# Antibody substitutions at the helical face of YcgZ

A glutamate stands out on the helical face of YcgZ, a regulatory protein from Enterobacteriaceae: two arginines of the starting antibody Fv form salt bridges with it, and a phenylalanine rests against it. All structures and binding outcomes here are predictions, with no affinity measurements behind them.

Target: MLFIQQSPRYFAKANLPTQQETLGEIVTEILKDGRNLSRKSLCAKLLCRLEHATGEEEQKHYNALIGLLFE

Starting Fv: VH: QVQLQQSGPRLVRPSQTLSLTCAISGDSVDNLLYSWSWIRQSPSRGLEWLGRTNYDEDLTNDYAVSVKSRITVNPDTSRNQFTLQLNSVTPEDTALYYCARASRVRLPGYPPGFAYWGQGTLVTVSS VL: QSALTQPASVSGSPGQSITISCTGTSSDVGDYNYINWYQQHPDKAPKVLLYEVSKRPSGVSSRFSGSKSGNTASLTISGLQAEDQADYHCSSYEGRFRSVFGGGTKLTVL

H: and L: mark the antibody's heavy and light chains, and unprefixed residues belong to YcgZ. Numbering runs sequentially along each chain.

The glutamate is E51, and its partners are H:R52, H:R104 and L:F97. The site also offers basic residues (R35, K40, K45), nonpolar ones (C43, L47, I66, F70) and polar ones (H52, Q59, N63).

## H:L32E

H:L32E is predicted to weaken binding relative to the starting design. The CDR-H1 leucine lies against K40 and C43, whereas the glutamate cannot be placed reliably. Nonpolar contact may matter more here than a charge complementary to K40.

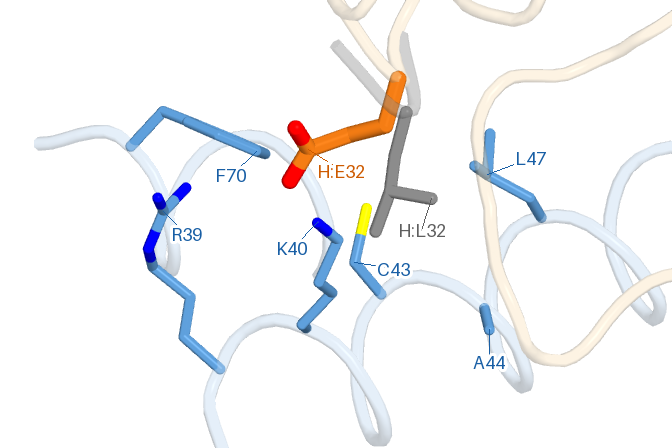
H:L32E near K40 and C43, with the old side chain gray, the new one orange and target residues blue. In every panel, a dashed line is a polar contact in that particular model; the text counts only contacts that most of the models share.

## H:V105D

Predicted affinity is much lower with H:V105D. The CDR-H3 valine meets I66, but the aspartate has no well-defined position. A carboxylate probably sheds water at a cost that isoleucine cannot repay.

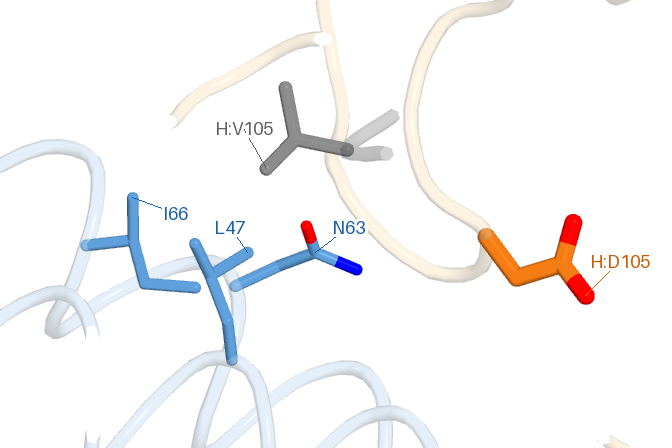
H:V105D, overlaid on the earlier design's pose, with L47, N63 and I66.

## H:E57D and L:R96P

Together, H:E57D and L:R96P leave predicted binding about the same and are not kept. The shorter acid loses the R35 salt bridge and only grazes R35, S41 and A44. Proline brushes E51 and H52, where arginine lay against H52. Neither original contact appears essential in this setting.

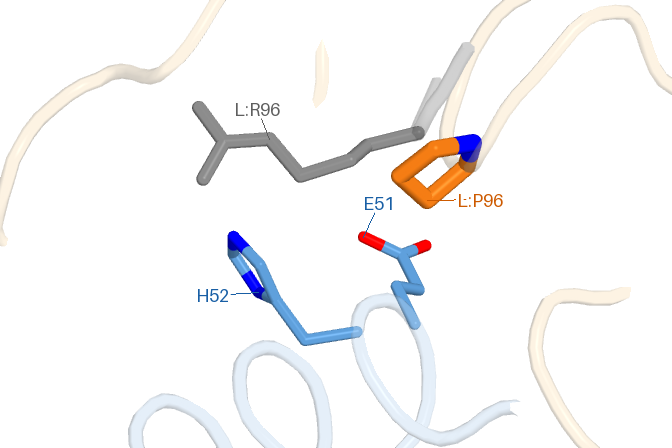
L:R96P beside E51 and H52.

## H:R104V and L:F97H

The candidate with H:R104V and L:F97H is predicted to bind worse. The arginine covers L47 and pairs with E51, while the phenylalanine contacts E51 and H52. Neither replacement is placed with confidence. Removing two partners of E51 is a plausible cause, but their shares cannot be separated.

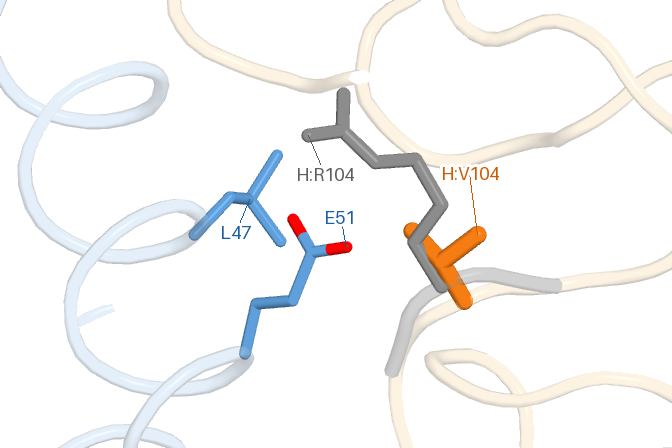
H:R104V beside L47 and E51.

## H:Y55F and L:Y34L

Predicted affinity hardly moves with H:Y55F and L:Y34L, so the starting design stays. Neither ring at H:55 touches the target consistently. Leucine at L:34 gives up the tyrosine's hydrogen bond to Q59, suggesting that this bond contributes little.

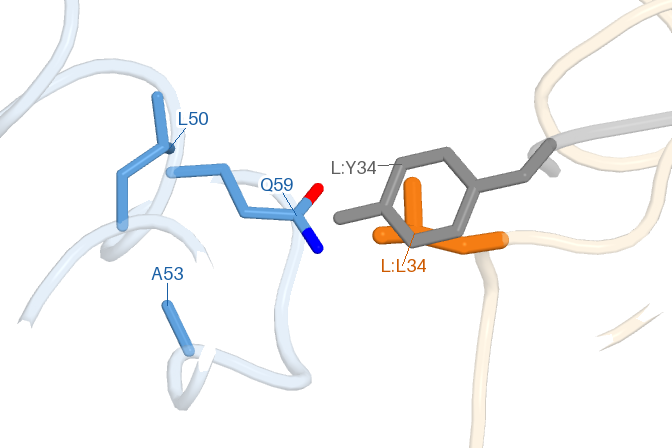
L:Y34L with L50, A53 and Q59.

## H:L107E

H:L107E is predicted to weaken binding greatly. Leucine sits over N63 and G67, and the glutamate's position is uncertain. Glycine leaves the helix surface open, which likely suits a nonpolar cover better than a charge.

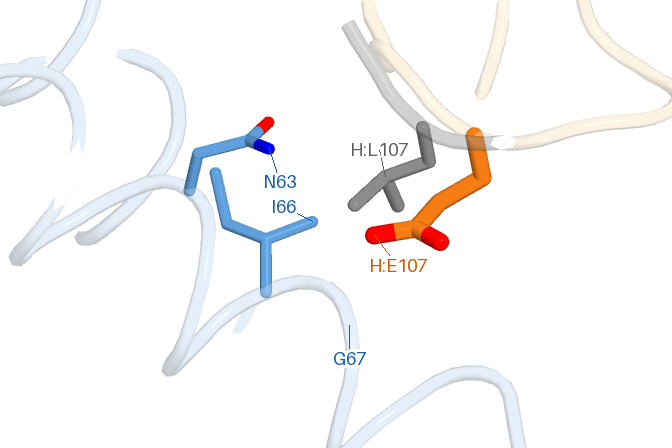
H:L107E with N63, I66 and G67.

## L:R96T

L:R96T makes no clear difference to predicted binding and is set aside. Threonine only skims H52, and elsewhere H:L33 loses contact with F70. A long side chain at this CDR-L3 position seems optional.

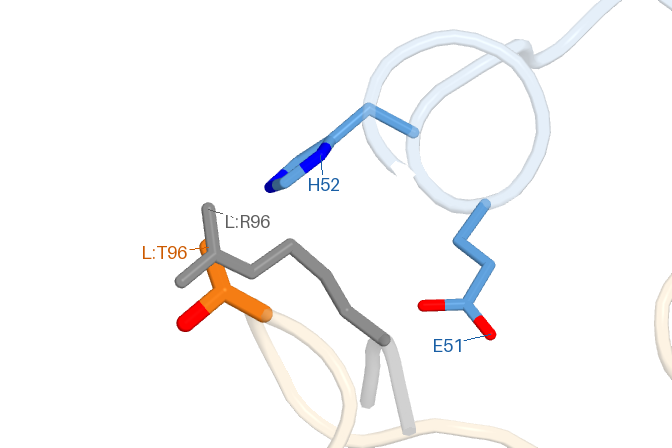
L:R96T beside E51 and H52.

## H:N54R

H:N54R is predicted to strengthen binding, and this candidate becomes the best design so far. The CDR-H2 asparagine has no consistent target contact, whereas arginine forms a salt bridge with E51. H:R52 loses its own bridge to E51, so the gain may reflect a better-placed partner for the same charge.

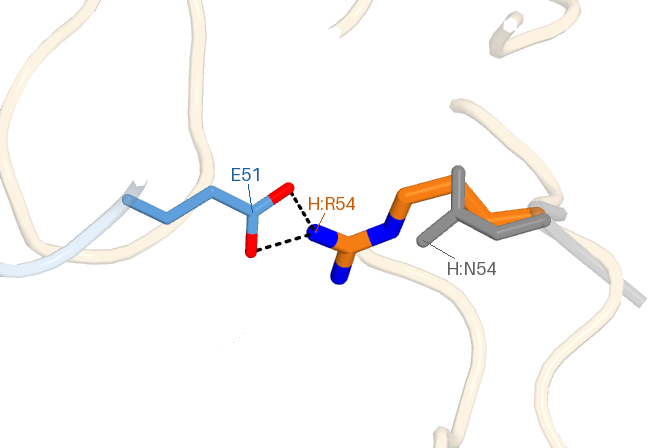
H:N54R with E51.

## H:L32W

With H:L32W, the Fv is predicted to bind far worse than the best design so far. Leucine here touches K40, C43 and L47, while tryptophan has no reliable placement. Hydrophobicity alone appears insufficient, as the indole is probably too bulky.

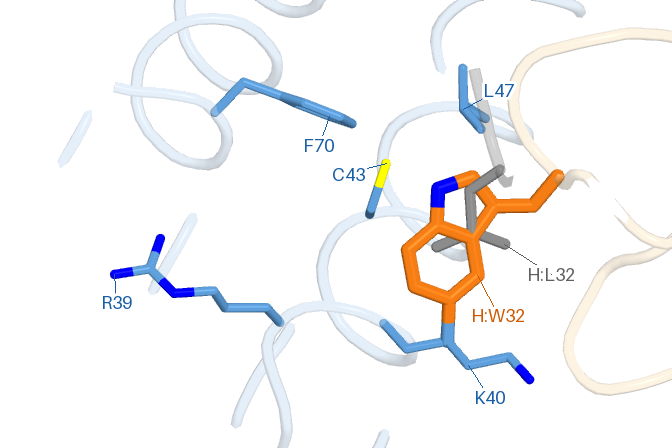
H:L32W among K40, C43, L47 and F70.

## H:E57D and H:R106S

Combining H:E57D with H:R106S raises predicted affinity, and both are carried forward. In this background the glutamate only grazes R35, whereas aspartate lies against it and forms a salt bridge. Serine keeps the H:106 backbone hydrogen bond to N63, which needs no long side chain. Elsewhere, the H:D58 bridge to R35 and the L:Y34 bond to Q59 disappear.

Neither substitution can take sole credit. H:E57D makes no such bridge in its earlier pairing with L:R96P, so its contacts seem to depend on context.

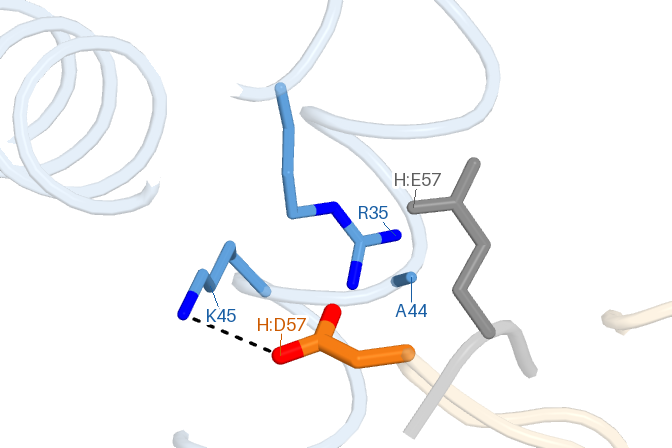
H:E57D with R35, A44 and K45.

## H:R104F

H:R104F lowers predicted affinity sharply. Phenylalanine rests on L50 and E51, replacing arginine's L47 contact and E51 salt bridge. The surroundings shift too: H:L32 leaves L47, H:Y55 leaves K40, and H:D57 no longer lies against R35.

Bridges gained from H:R54 to E51, H:D57 to K40 and H:D58 to R35 do not compensate. This position probably suits a flexible stem with a positive tip.

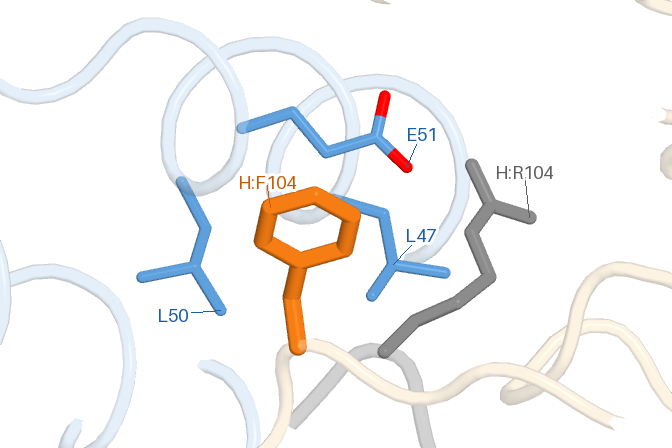
H:R104F with L47, L50 and E51.

## L:R96Y

The L:R96Y candidate is predicted to bind about as well as the best design so far and is not adopted. Tyrosine stays against H52 but lacks the hydrogen bond that arginine makes to it in this background. That bond apparently adds little.

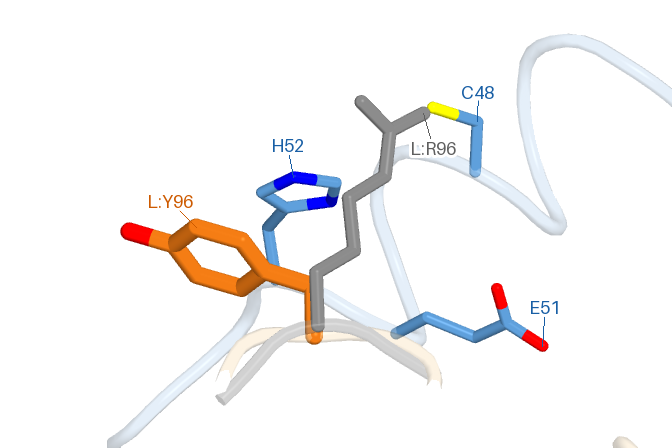
L:R96Y with C48, E51 and H52.

## H:D56G

Predicted affinity is higher with H:D56G, which joins the best design so far. Both residues only brush A44, so direct contact does not explain the gain. Elsewhere, H:R54 bridges to E51 again, L:Y34 recovers its Q59 hydrogen bond and L:R96 meets E51, while H:L32 leaves L47 and H:Y55 leaves K40. Removing a charge or freeing the backbone may let CDR-H2 settle differently.

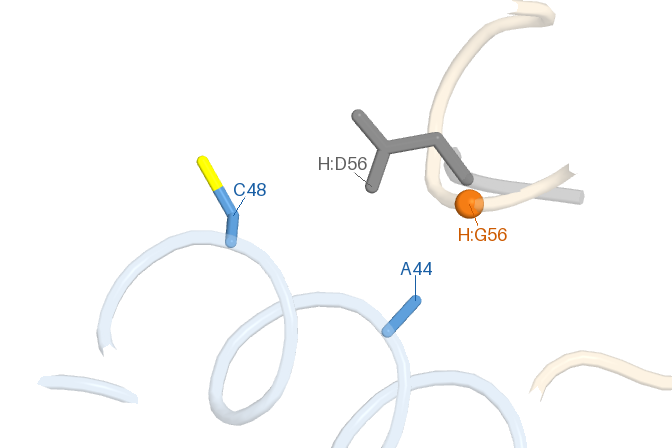
H:D56G near A44 and C48.

## L:D28A and L:R96P

The pair L:D28A and L:R96P is predicted to weaken binding. Neither residue at L:28 holds a target contact, and proline reduces arginine's packing against E51 and H52 to a light touch on E51. L:Y34 also loses its packing against Q59, although H:R52 regains its E51 bridge. Because L:R96P appears in an earlier neutral pair, the cause could be L:D28A, the changed background or the combination.

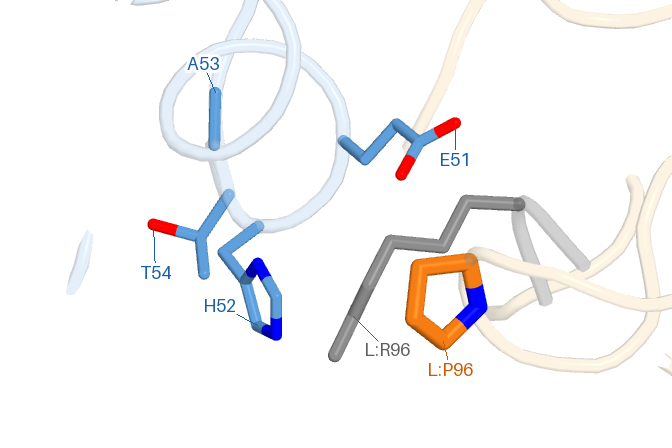
L:R96P with E51, H52, A53 and T54.

## H:L32D

The H:L32D candidate is predicted to bind far worse. Aspartate forms a salt bridge with K40 but gives up leucine's packing against K40 and C43, and H:D57 loses its packing against K45. Alongside the glutamate and tryptophan results, this suggests a need for a medium-sized nonpolar side chain.

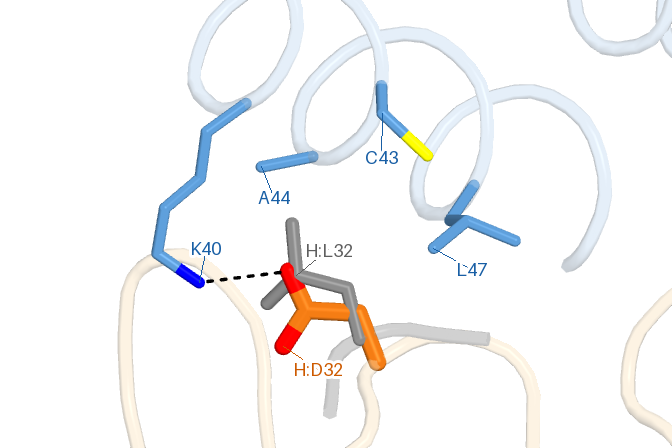
H:L32D among K40, C43, A44 and L47.

## L:Y34T

L:Y34T leaves predicted affinity essentially unchanged, and the CDR-L1 tyrosine stays. Threonine loses both the hydrogen bond and the packing with Q59. As with leucine at this position, that interaction looks dispensable.

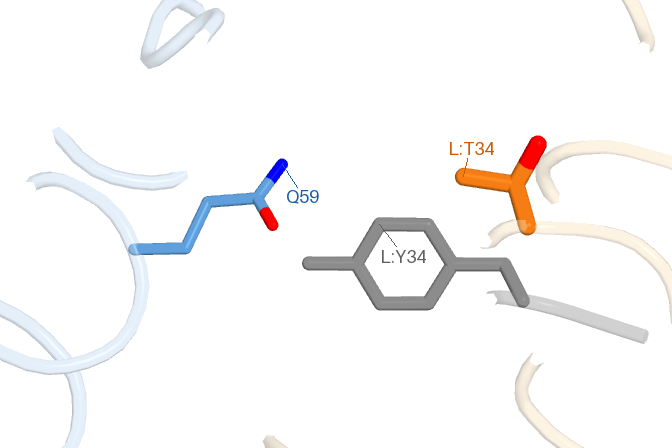
L:Y34T with Q59.

## H:G56S

Predicted binding is about level after H:G56S, so glycine is retained. Serine loses the faint A44 contact. Meanwhile H:Y55 meets A44, H:R52 pairs with E51, and H:D57 stops lying against K45. Since serine does about as well as glycine, the earlier gain may owe more to removing aspartate than to flexibility.

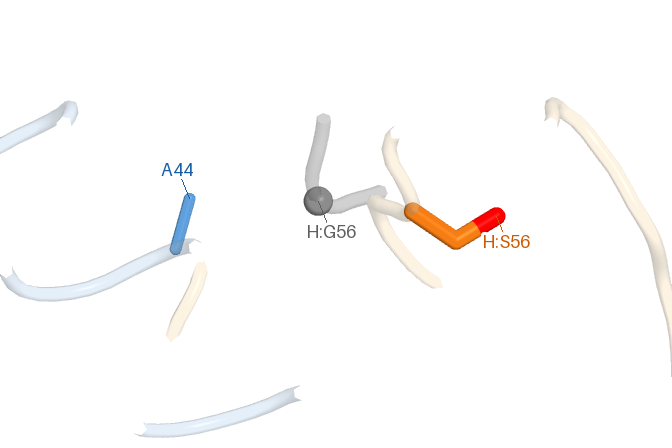
H:G56S near A44.

## The resulting Fv

The best design overall carries H:N54R, H:D56G, H:E57D and H:R106S, with the light chain unchanged. It is predicted to bind far better than the start, and its interface is modelled with confidence.

Final Fv: VH: QVQLQQSGPRLVRPSQTLSLTCAISGDSVDNLLYSWSWIRQSPSRGLEWLGRTRYGDDLTNDYAVSVKSRITVNPDTSRNQFTLQLNSVTPEDTALYYCARASRVSLPGYPPGFAYWGQGTLVTVSS VL: QSALTQPASVSGSPGQSITISCTGTSSDVGDYNYINWYQQHPDKAPKVLLYEVSKRPSGVSSRFSGSKSGNTASLTISGLQAEDQADYHCSSYEGRFRSVFGGGTKLTVL

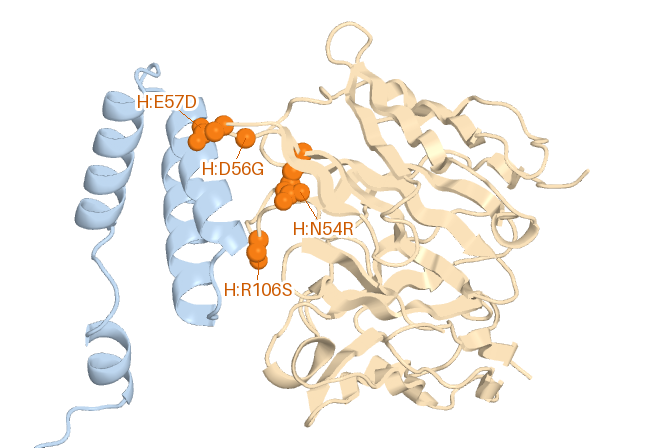
The final complex, with YcgZ pale blue, the Fv pale orange and side chains that differ from the start as orange spheres.

## What YcgZ wants from a binder

The predictions favor aliphatic side chains on the heavy chain: H:L32 against K40 and C43, H:V105 against I66, and H:L107 over N63, I66 and G67. They also favor arginine at H:104, lying along L47, and at H:54, paired with E51.

A small neutral residue suits H:56. Aspartate at H:57, which ends up against R35 and bridged to K45, is favored together with serine at H:106, whose backbone bonds to N63. L:34 and L:96 are more permissive, although no replacement tried there improves predicted binding.

The predictions argue against acids at H:32, H:105 and H:107, tryptophan at H:32 and phenylalanine at H:104. They also disfavor the pairs H:R104V with L:F97H, and L:D28A with L:R96P. At H:32 and H:104, keeping the original packing appears to matter more than gaining salt bridges.